Biochemist: The target is a chemotaxis protein from Alphaproteobacteria, possibly just one domain: MDTNSSKPLDTVYANSAREMRQLQSQIQQLEDTVLTIVERRTPPTSAEIRELQDFDLISQTLGGLSTFFDKLREQVGTQDCTDINQATESVTLQKLRDRLREKQELFEL

The starting design is a 63-residue minibinder: MSSERREEIEEAFERIAEALEELAELLRRLIEAYEEEGPPFDLEDYIRLIRSPVRAIVEELEE

Predicted complex (target, then binder):
């Protein structure tokens, strides 16, 4: 049995991929907004400005994910393990920390 | 876990962490430029610089 005693590792990849897909969608929306503004050749609307300013949260989320993977790297290198709860302790965005800790396969029954 | 498998995972996490940090920094610079000068002529080019690394990270995570 050389398979996956690494259920935490599966959770790491699944939850992180979900976060990245959400960020990718948000970035695509931003790109569409920018292209609309450029093609229209007028100043952005207030709604467009607010959408562009949501990038700060996206940047913080990327930073939180970076911290998470750096802690995971440290665990693998020193302990040959992955401990999601410990790796997320340094993630300051509470909602991101909670999402990274989710056990999604149990809730889809 | 074999020592080769462990090293491979460790290197992947290092690559992912570095890529995420670089993306965060790129977005921070974009936000600062926009706030300072308004919509820059090259905003579209900045967004293109972000799209490829985002896709690469998604692909690595979804293998």
């Amino acid at each position: 049995m050389d398979t996956n005693s690494s259920k935490p590792l599966d959770t790491v990849y699944a939850n992180s991929a979900r976060e990245m897909r959400q960020l990718q969608s948000q970035i695509q929306q931003l790109e569409d907004t920018v292209l609309t503004i450029v093609e229209r050749r007028t100043p952005p609307t207030s709604a467009e400005i607010r959408e562009l300013q949501d990038f700060d949260l996206i940047s913080q989320t990327l930073g939180g994910l970076s911290t998470f993977f750096d802690k995971l790297r440290e665990q693998v290198g020193t302990q040959d393990c992955t401990d999601i709860n410990q790796a997320t302790e340094s993630v300051t965005l509470q909602k991101l920390r909670d999402r990274l800790r989710e056990k999604q396969e149990l809730f889809e029954l | 876990m074999s020592s080769e498998r462990r090293e491979e995972i460790e290197e992947a996490f290092e690559r992912i962490a570095e890529a995420l940090e670089e993306l965060a920094e790129l977005l921070r610079r974009l936000i600062e430029a926009y706030e300072e000068e308004g919509p820059p002529f090259d905003l579209e080019d900045y967004i293109r610089l972000i799209r490829s690394p985002v896709r690469a990270i998604v692909e690595e995570l979804e293998e």

Where does it sit?

Structural biologist: Its two helices lie along a mostly helical target surface, where Y13, M20, L62 and F69 form a hydrophobic strip bordered by charged R21, E31 and R73. All structures and binding outcomes here are computed, not measured.

Biochemist: The first step mutates the binder with E10R, F41L, L43I and V58R. E10 pairs with target R73, L43 touches target V34, V58 touches target M20, and F41 has no steady partner. Is the variant a worse binder?

Structural biologist: No, it is predicted to bind better, and becomes the baseline. R58 adds contact with target R21 and hydrogen-bonds to Q24, while R10 reaches target V76. These may outweigh the like charge now beside R73, though no mutation is isolated.

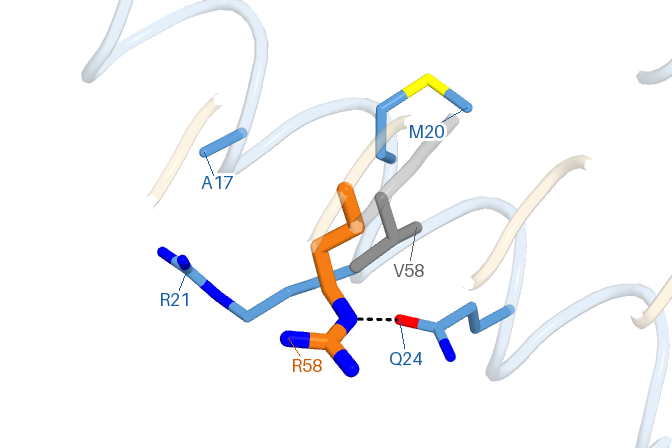
V58R near target M20, R21 and Q24, with the old side chain gray, the new orange and target residues blue. The close-ups each come from a single predicted structure, whose polar contacts are dashed; the discussion ignores those that don't recur across predictions.

Biochemist: Next come L20K, L27Q, R51Q and E62K. The leucines cover target residues including F69 and F55; R51 and E62 pair with target E31 and R21. Better or worse?

Structural biologist: Far worse, by prediction, with no reliable placement. Putting polar groups on hydrophobic surface while removing both salt bridges is probably costly.

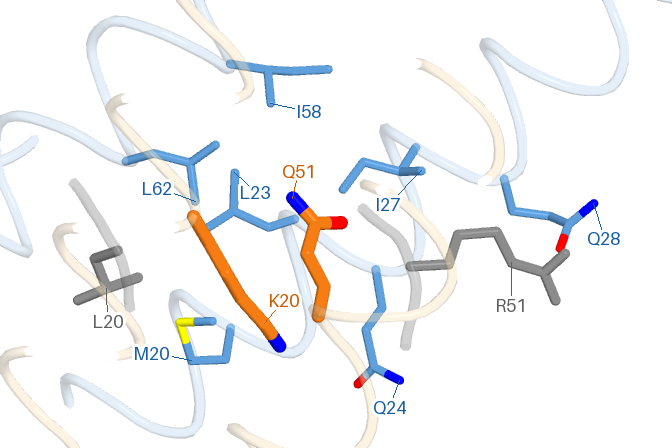
L20K and R51Q overlaid on the baseline pose, near target M20, I27 and L62.

Biochemist: Which way does affinity shift with I16M, L23V, I50V and I57Y? The original residues meet target F69, L62, I27 (faintly) and M20, respectively.

Structural biologist: Sharply downward, in the model, and the binding position is uncertain. Shorter valines and a bulky tyrosine may spoil the fit.

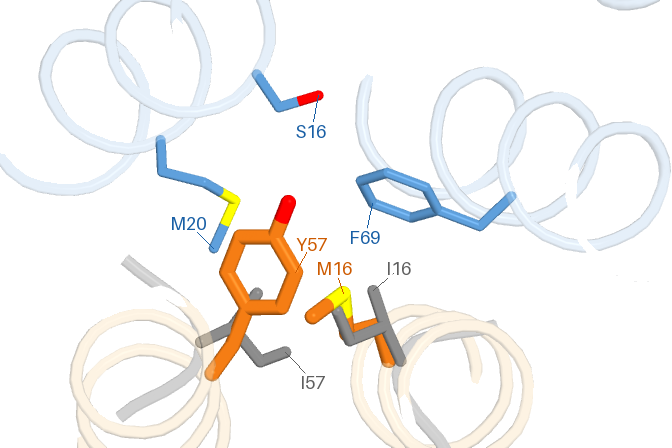
I57Y and I16M near target S16, M20 and F69.

Biochemist: Do R10K, L30I, I43R and L61R weaken the interaction? R10 touches target V76, L30 grazes target F55, I43 meets target V34, and L61 nestles among target Y13, S16, A17 and F69.

Structural biologist: Yes, a large weakening is predicted. The binder shifts and I30 gains contacts, but neither new arginine finds a steady partner. Charge probably suits those largely nonpolar spots poorly.

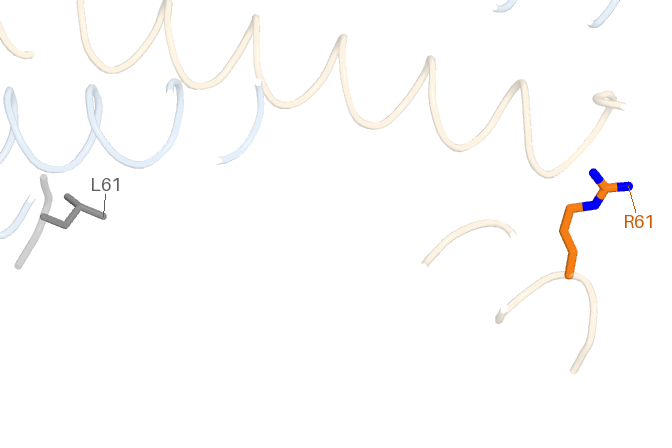
L61R, with the baseline binder overlaid on the variant's pose and no target residues drawn.

Biochemist: Assess R10Y, E14I, A24H and L61T. R10 and E14 lie by target R73, A24 sits against target S59 and L62, and L61 against target Y13 and F69.

Structural biologist: It likely loses much affinity. The binder docks differently, with Y10 hydrogen-bonding to target T82 and H24 to the backbone of target F55. T61 loses steady contact, again suggesting that leucine matters there.

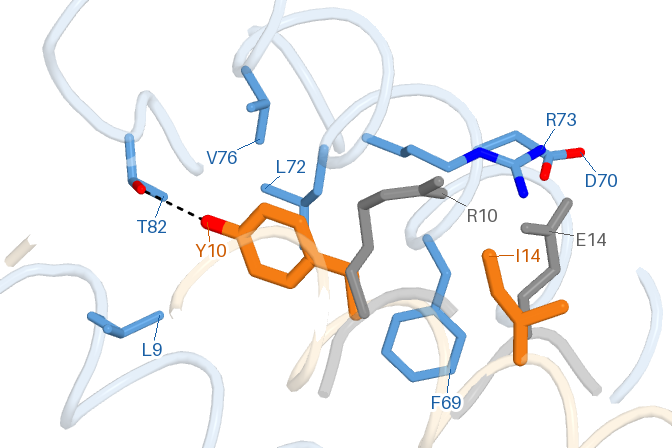
R10Y and E14I near target F69, R73 and T82, with the baseline binder overlaid.

Biochemist: Is binding worse with R10V, F13W, L27I and I31M? R10 touches target V76, L27 and I31 share target F55, and F13 lies among target L9, Y13, F69, L72, R73 and V76.

Structural biologist: Yes, it is expected to be far worse. The binder shifts, W13 moves toward target L62 and L65, and V10 and M31 have no steady contact. Tryptophan may not fit the phenylalanine's pocket.

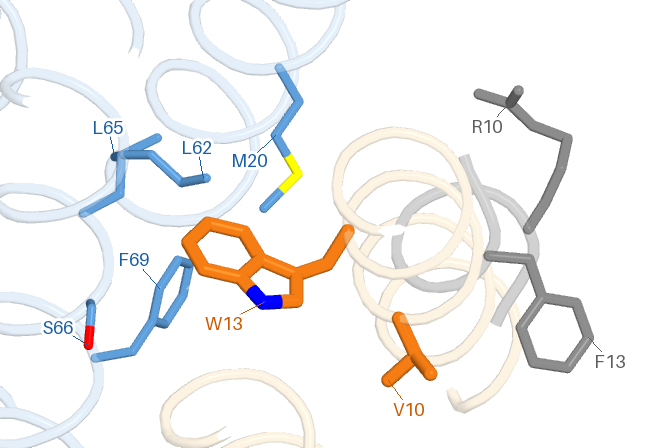
F13W and R10V near target L62, L65 and F69, with the baseline binder overlaid.

Biochemist: Now L20A, I43L, E44D and R55T. L20 covers target M20, L65, S66 and F69; the others touch target V34, L35 and, faintly, Q24. Better or worse?

Structural biologist: Worse, the prediction says. A20 keeps only target S66 and D44 loses its contact, while positions 43 and 55 behave as before. Alanine probably leaves a hydrophobic gap.

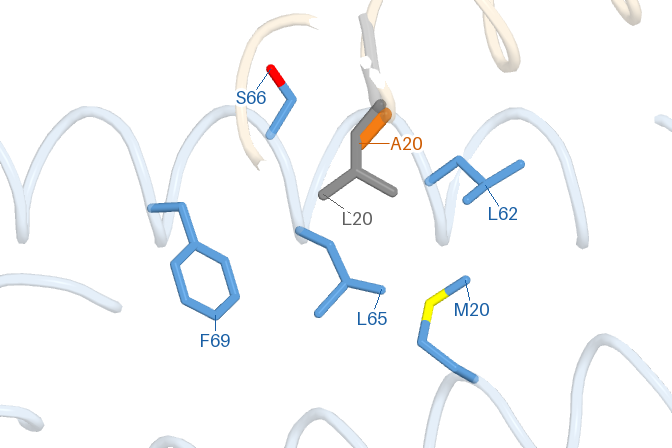
L20A near target M20, L65, S66 and F69.

Biochemist: Predict the direction for R10Y, F13A, R58L and E62A. R10 and F13 share target V76, R58 hydrogen-bonds to target Q24, and E62 pairs with target R21.

Structural biologist: Downward; affinity likely plunges, and no dependable pose emerges. Removing the ring from F13's pocket is a plausible cause, compounded by the lost polar partners.

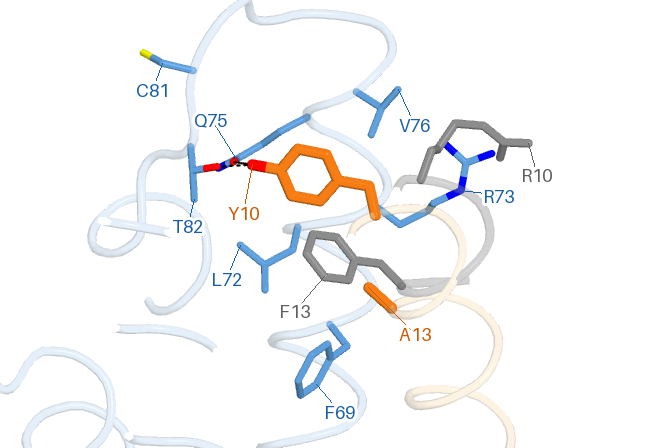
F13A and R10Y near target F69, L72, R73 and V76.

Biochemist: Do E21F, A24L, R28F and E62D weaken it? E21 grazes target G63 and S66, A24 and R28 lie by target S59, and E62 pairs with target R21.

Structural biologist: Yes, severely in the model, leaving the arrangement unresolved. A24's backbone is close enough to hydrogen-bond to target S59, so added bulk may force the helices apart.

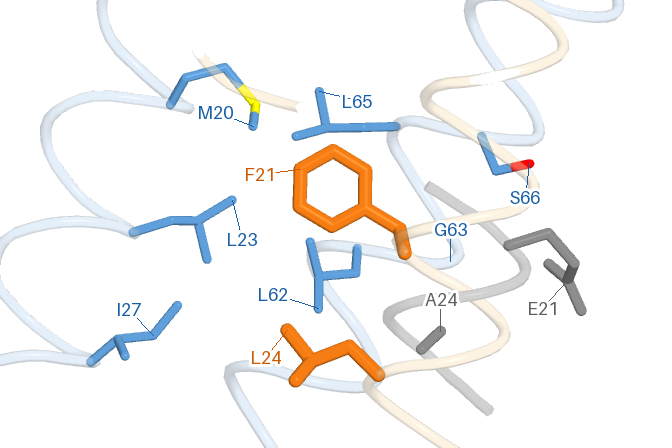
A24L and E21F overlaid on the baseline pose, near target L62, G63 and S66.

Biochemist: Gain or loss with A17T, L20T, I31L and E62Y? A17's backbone hydrogen-bonds to target S66, L20 covers target L65 and F69, I31 meets target F55, and E62 pairs with target R21.

Structural biologist: Likely a heavy loss, without a trustworthy pose. Threonine may crowd position 17 and underfill position 20, and it favors helices less than either original residue.

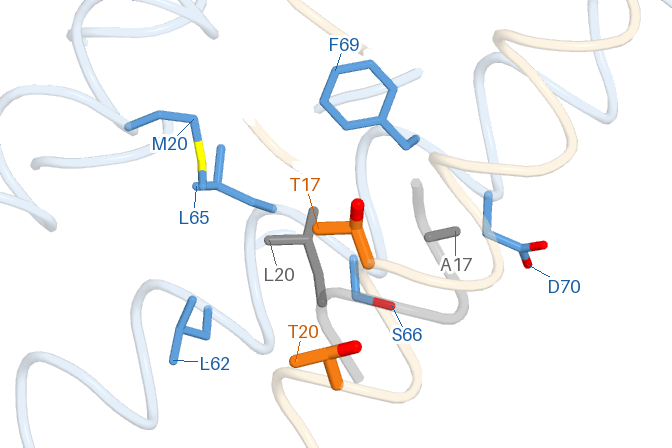
L20T and A17T overlaid on the baseline pose, near target L65, S66 and F69.

Biochemist: Is it a worse binder after E14D, Y34F, P53I and R58I? E14 touches target R73, Y34 target L52, and R58 target M20, R21 and Q24. P53 has no steady contact.

Structural biologist: No, predicted binding is about the same, so the baseline stays. D14 forms a salt bridge with target R73, and F34 adds target V34 and I37. I58 keeps its packing but lacks the hydrogen bond; gains and losses may cancel.

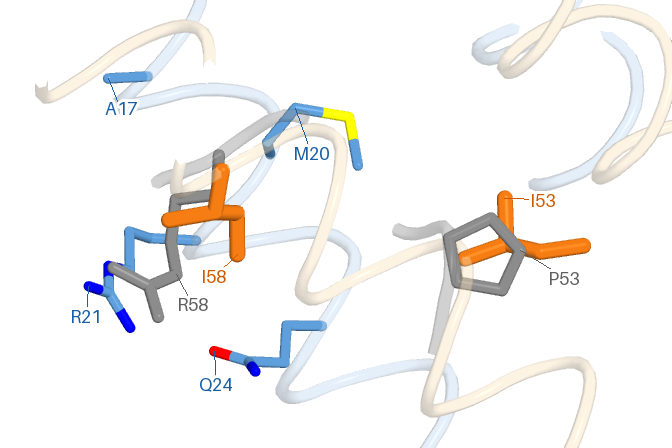
R58I and P53I, with target M20, R21 and Q24.

Biochemist: Better or worse with F13M, I16R, L27M and R51K? F13 and I16 share target F69, L27 touches target F55, I58 and S59, and R51 meets target I27 and E31.

Structural biologist: Much worse, as modelled. R16 hydrogen-bonds to target S16 and K51 keeps the salt bridge, but M13 loses target L9, R73 and V76. A flexible chain may replace the ring poorly.

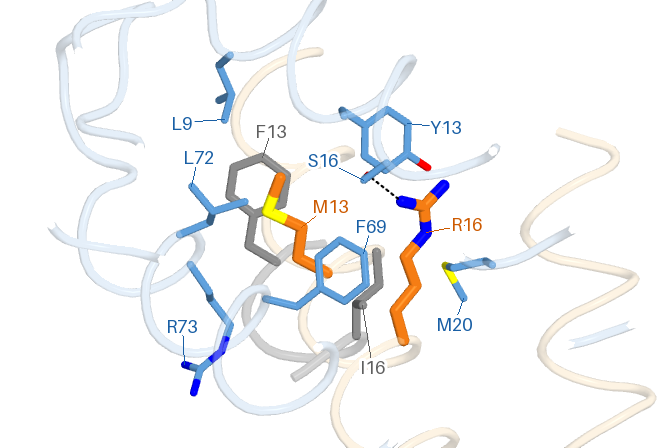
F13M and I16R near target Y13, S16 and F69.

Biochemist: Where does affinity go with F13Q, R28Q, R51I and I57F? F13 occupies its pocket, R28 grazes target S59, R51 pairs with target E31, and I57 touches target M20.

Structural biologist: It likely drops steeply, and the placement is unreliable. A polar amide in the hydrophobic pocket and a missing salt bridge could both contribute.

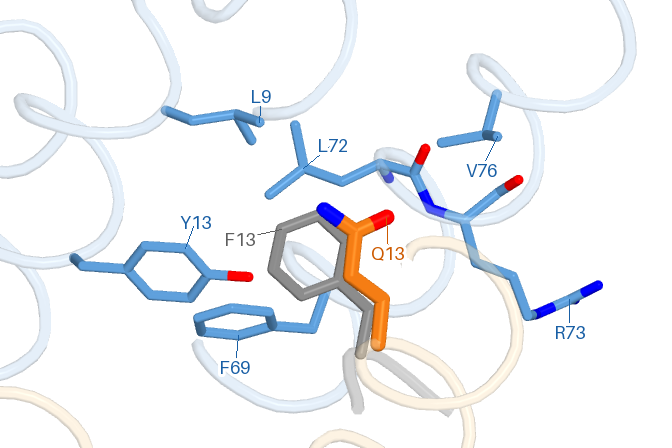
F13Q near target L9, Y13, F69 and V76.

Biochemist: Do I9L, F13Y, L23F and R51A weaken the interaction? I9 brushes F13's pocket around target L9 and V76, L23 touches target L62, and R51 pairs with target E31.

Structural biologist: Yes, greatly, according to the prediction. Position 9 packs more closely, but the tyrosine loses target L9 and Y13, F23 only skims target L62, and the salt bridge disappears. Even an added hydroxyl may disturb the pocket.

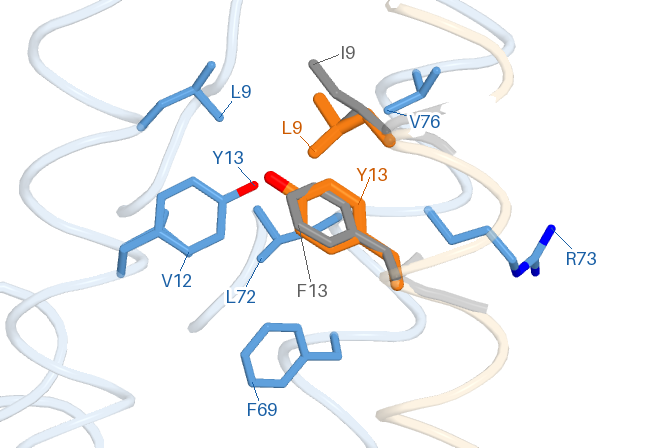
F13Y and I9L near target L9, Y13, F69 and V76.

Biochemist: Assess I9V, I16L, I43V and R58L. The originals touch target V76 (lightly), F69, V34 and the M20 patch, respectively.

Structural biologist: Affinity probably holds, and the baseline is unchanged. L16 keeps target F69, V43 adds target L35, and L58 trades target Q24 for A17. These positions seem to tolerate aliphatic alternatives.

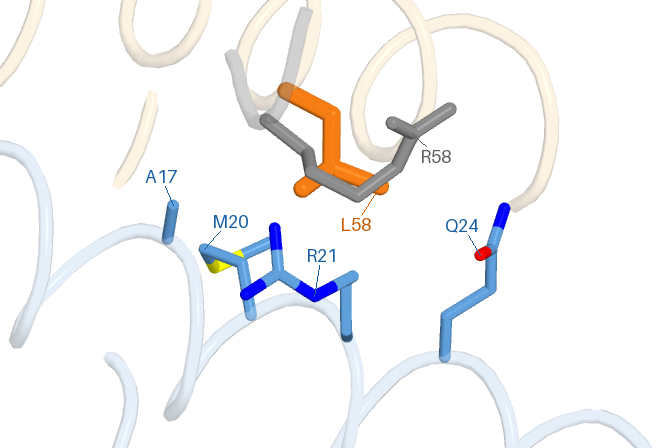
R58L near target A17, M20, R21 and Q24.

Biochemist: Is binding worse with R10W, E14M, R51F and R55A? R10 and E14 flank target R73, R51 pairs with target E31, and R55 grazes target Q24.

Structural biologist: Yes, far worse in the model, with no credible docking. Replacing four charges with nonpolar groups may suit the charged rim badly.

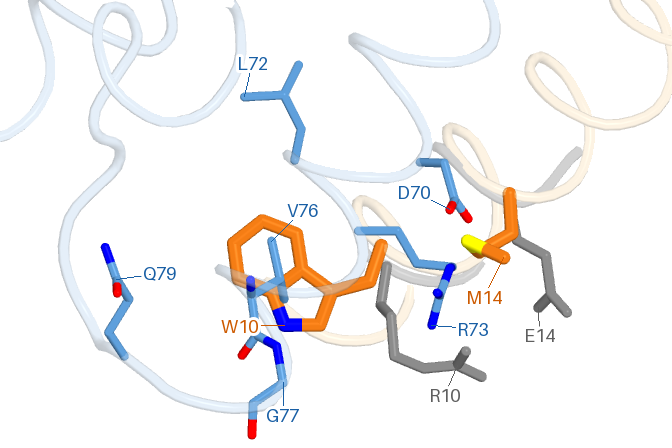
R10W and E14M overlaid on the baseline pose, near target D70, R73 and V76.

Biochemist: Better or worse with R5E, I16L, Y34F and P53I? I16 touches target F69 and Y34 target L52; R5 and P53 have no steady partners.

Structural biologist: Better, by prediction, making this the new baseline. L16 keeps target F69, F34 moves onto hydrophobic target V34 and I37, and R28 hydrogen-bonds to target S59. E5 and I53 make no steady contact, though removing proline may stabilize the helix. Three of these mutations appeared in neutral steps, so contacts alone don't explain the gain.

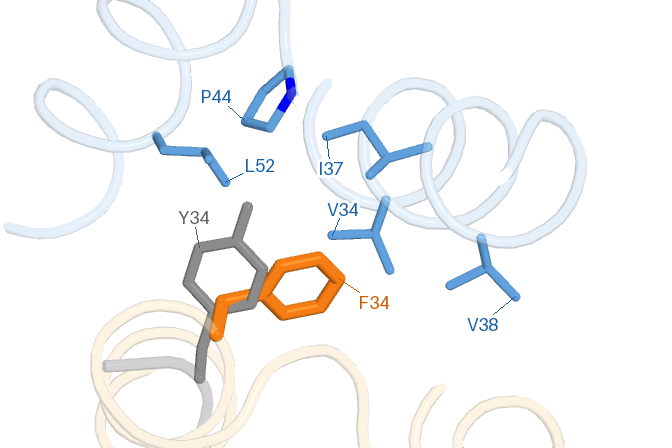
Y34F near target V34, I37 and L52.

Biochemist: Predict the direction for R10L, F34Y, I47F and E63Q. R10 touches target V76, F34 target V34 and I37, and I47 target E31 and L35. E63 has no steady contact.

Structural biologist: Strongly downward, as computed, with the pose in doubt. Earlier baselines tolerated Y34, so a crowded F47 or the loss of R10 seems a likelier cause.

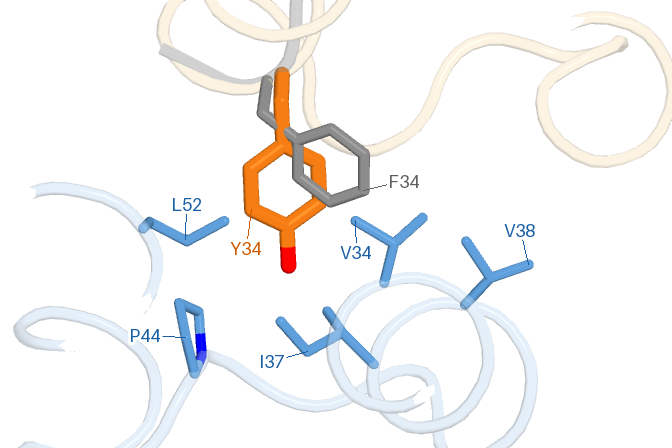
F34Y overlaid on the baseline pose, near target V34, I37 and L52.

Biochemist: Which design is best overall?

Structural biologist: The one carrying R5E, E10R, I16L, Y34F, F41L, L43I, P53I and V58R, with a confidently modelled interface and better predicted binding than the start: MSSEEREEIREAFERLAEALEELAELLRRLIEAFEEEGPPLDIEDYIRLIRSIVRAIREELEE

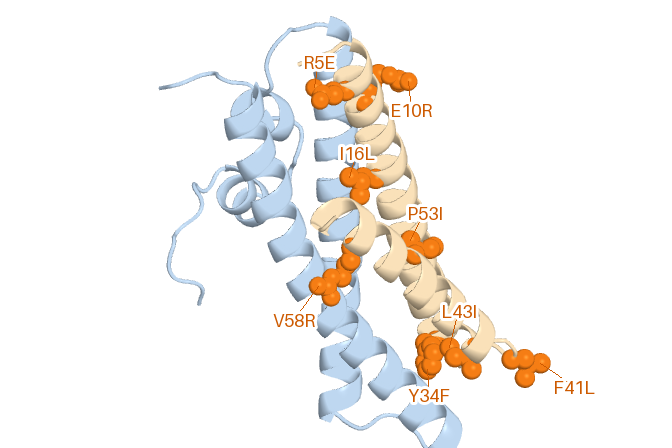
The final complex, with target pale blue, binder pale orange and side chains differing from the start as orange spheres.

Biochemist: What does this target want?

Structural biologist: Every step combines mutations, so these preferences are inferred. The predictions favor binder F13 in the pocket around target F69, with L20 and L61 on the adjoining hydrophobic strip. They favor small alanines at binder positions 17 and 24, aliphatic chains at 23, 27 and 31, and R51 and E62 opposite target E31 and R21. Binder position 58 accepts arginine or an aliphatic chain, 16 and 43 allow conservative swaps, and 34 accommodates phenylalanine. They disfavor replacing F13, shortening L20, putting polar groups on the strip, adding bulk where the helices approach closely, and stripping away the salt bridges.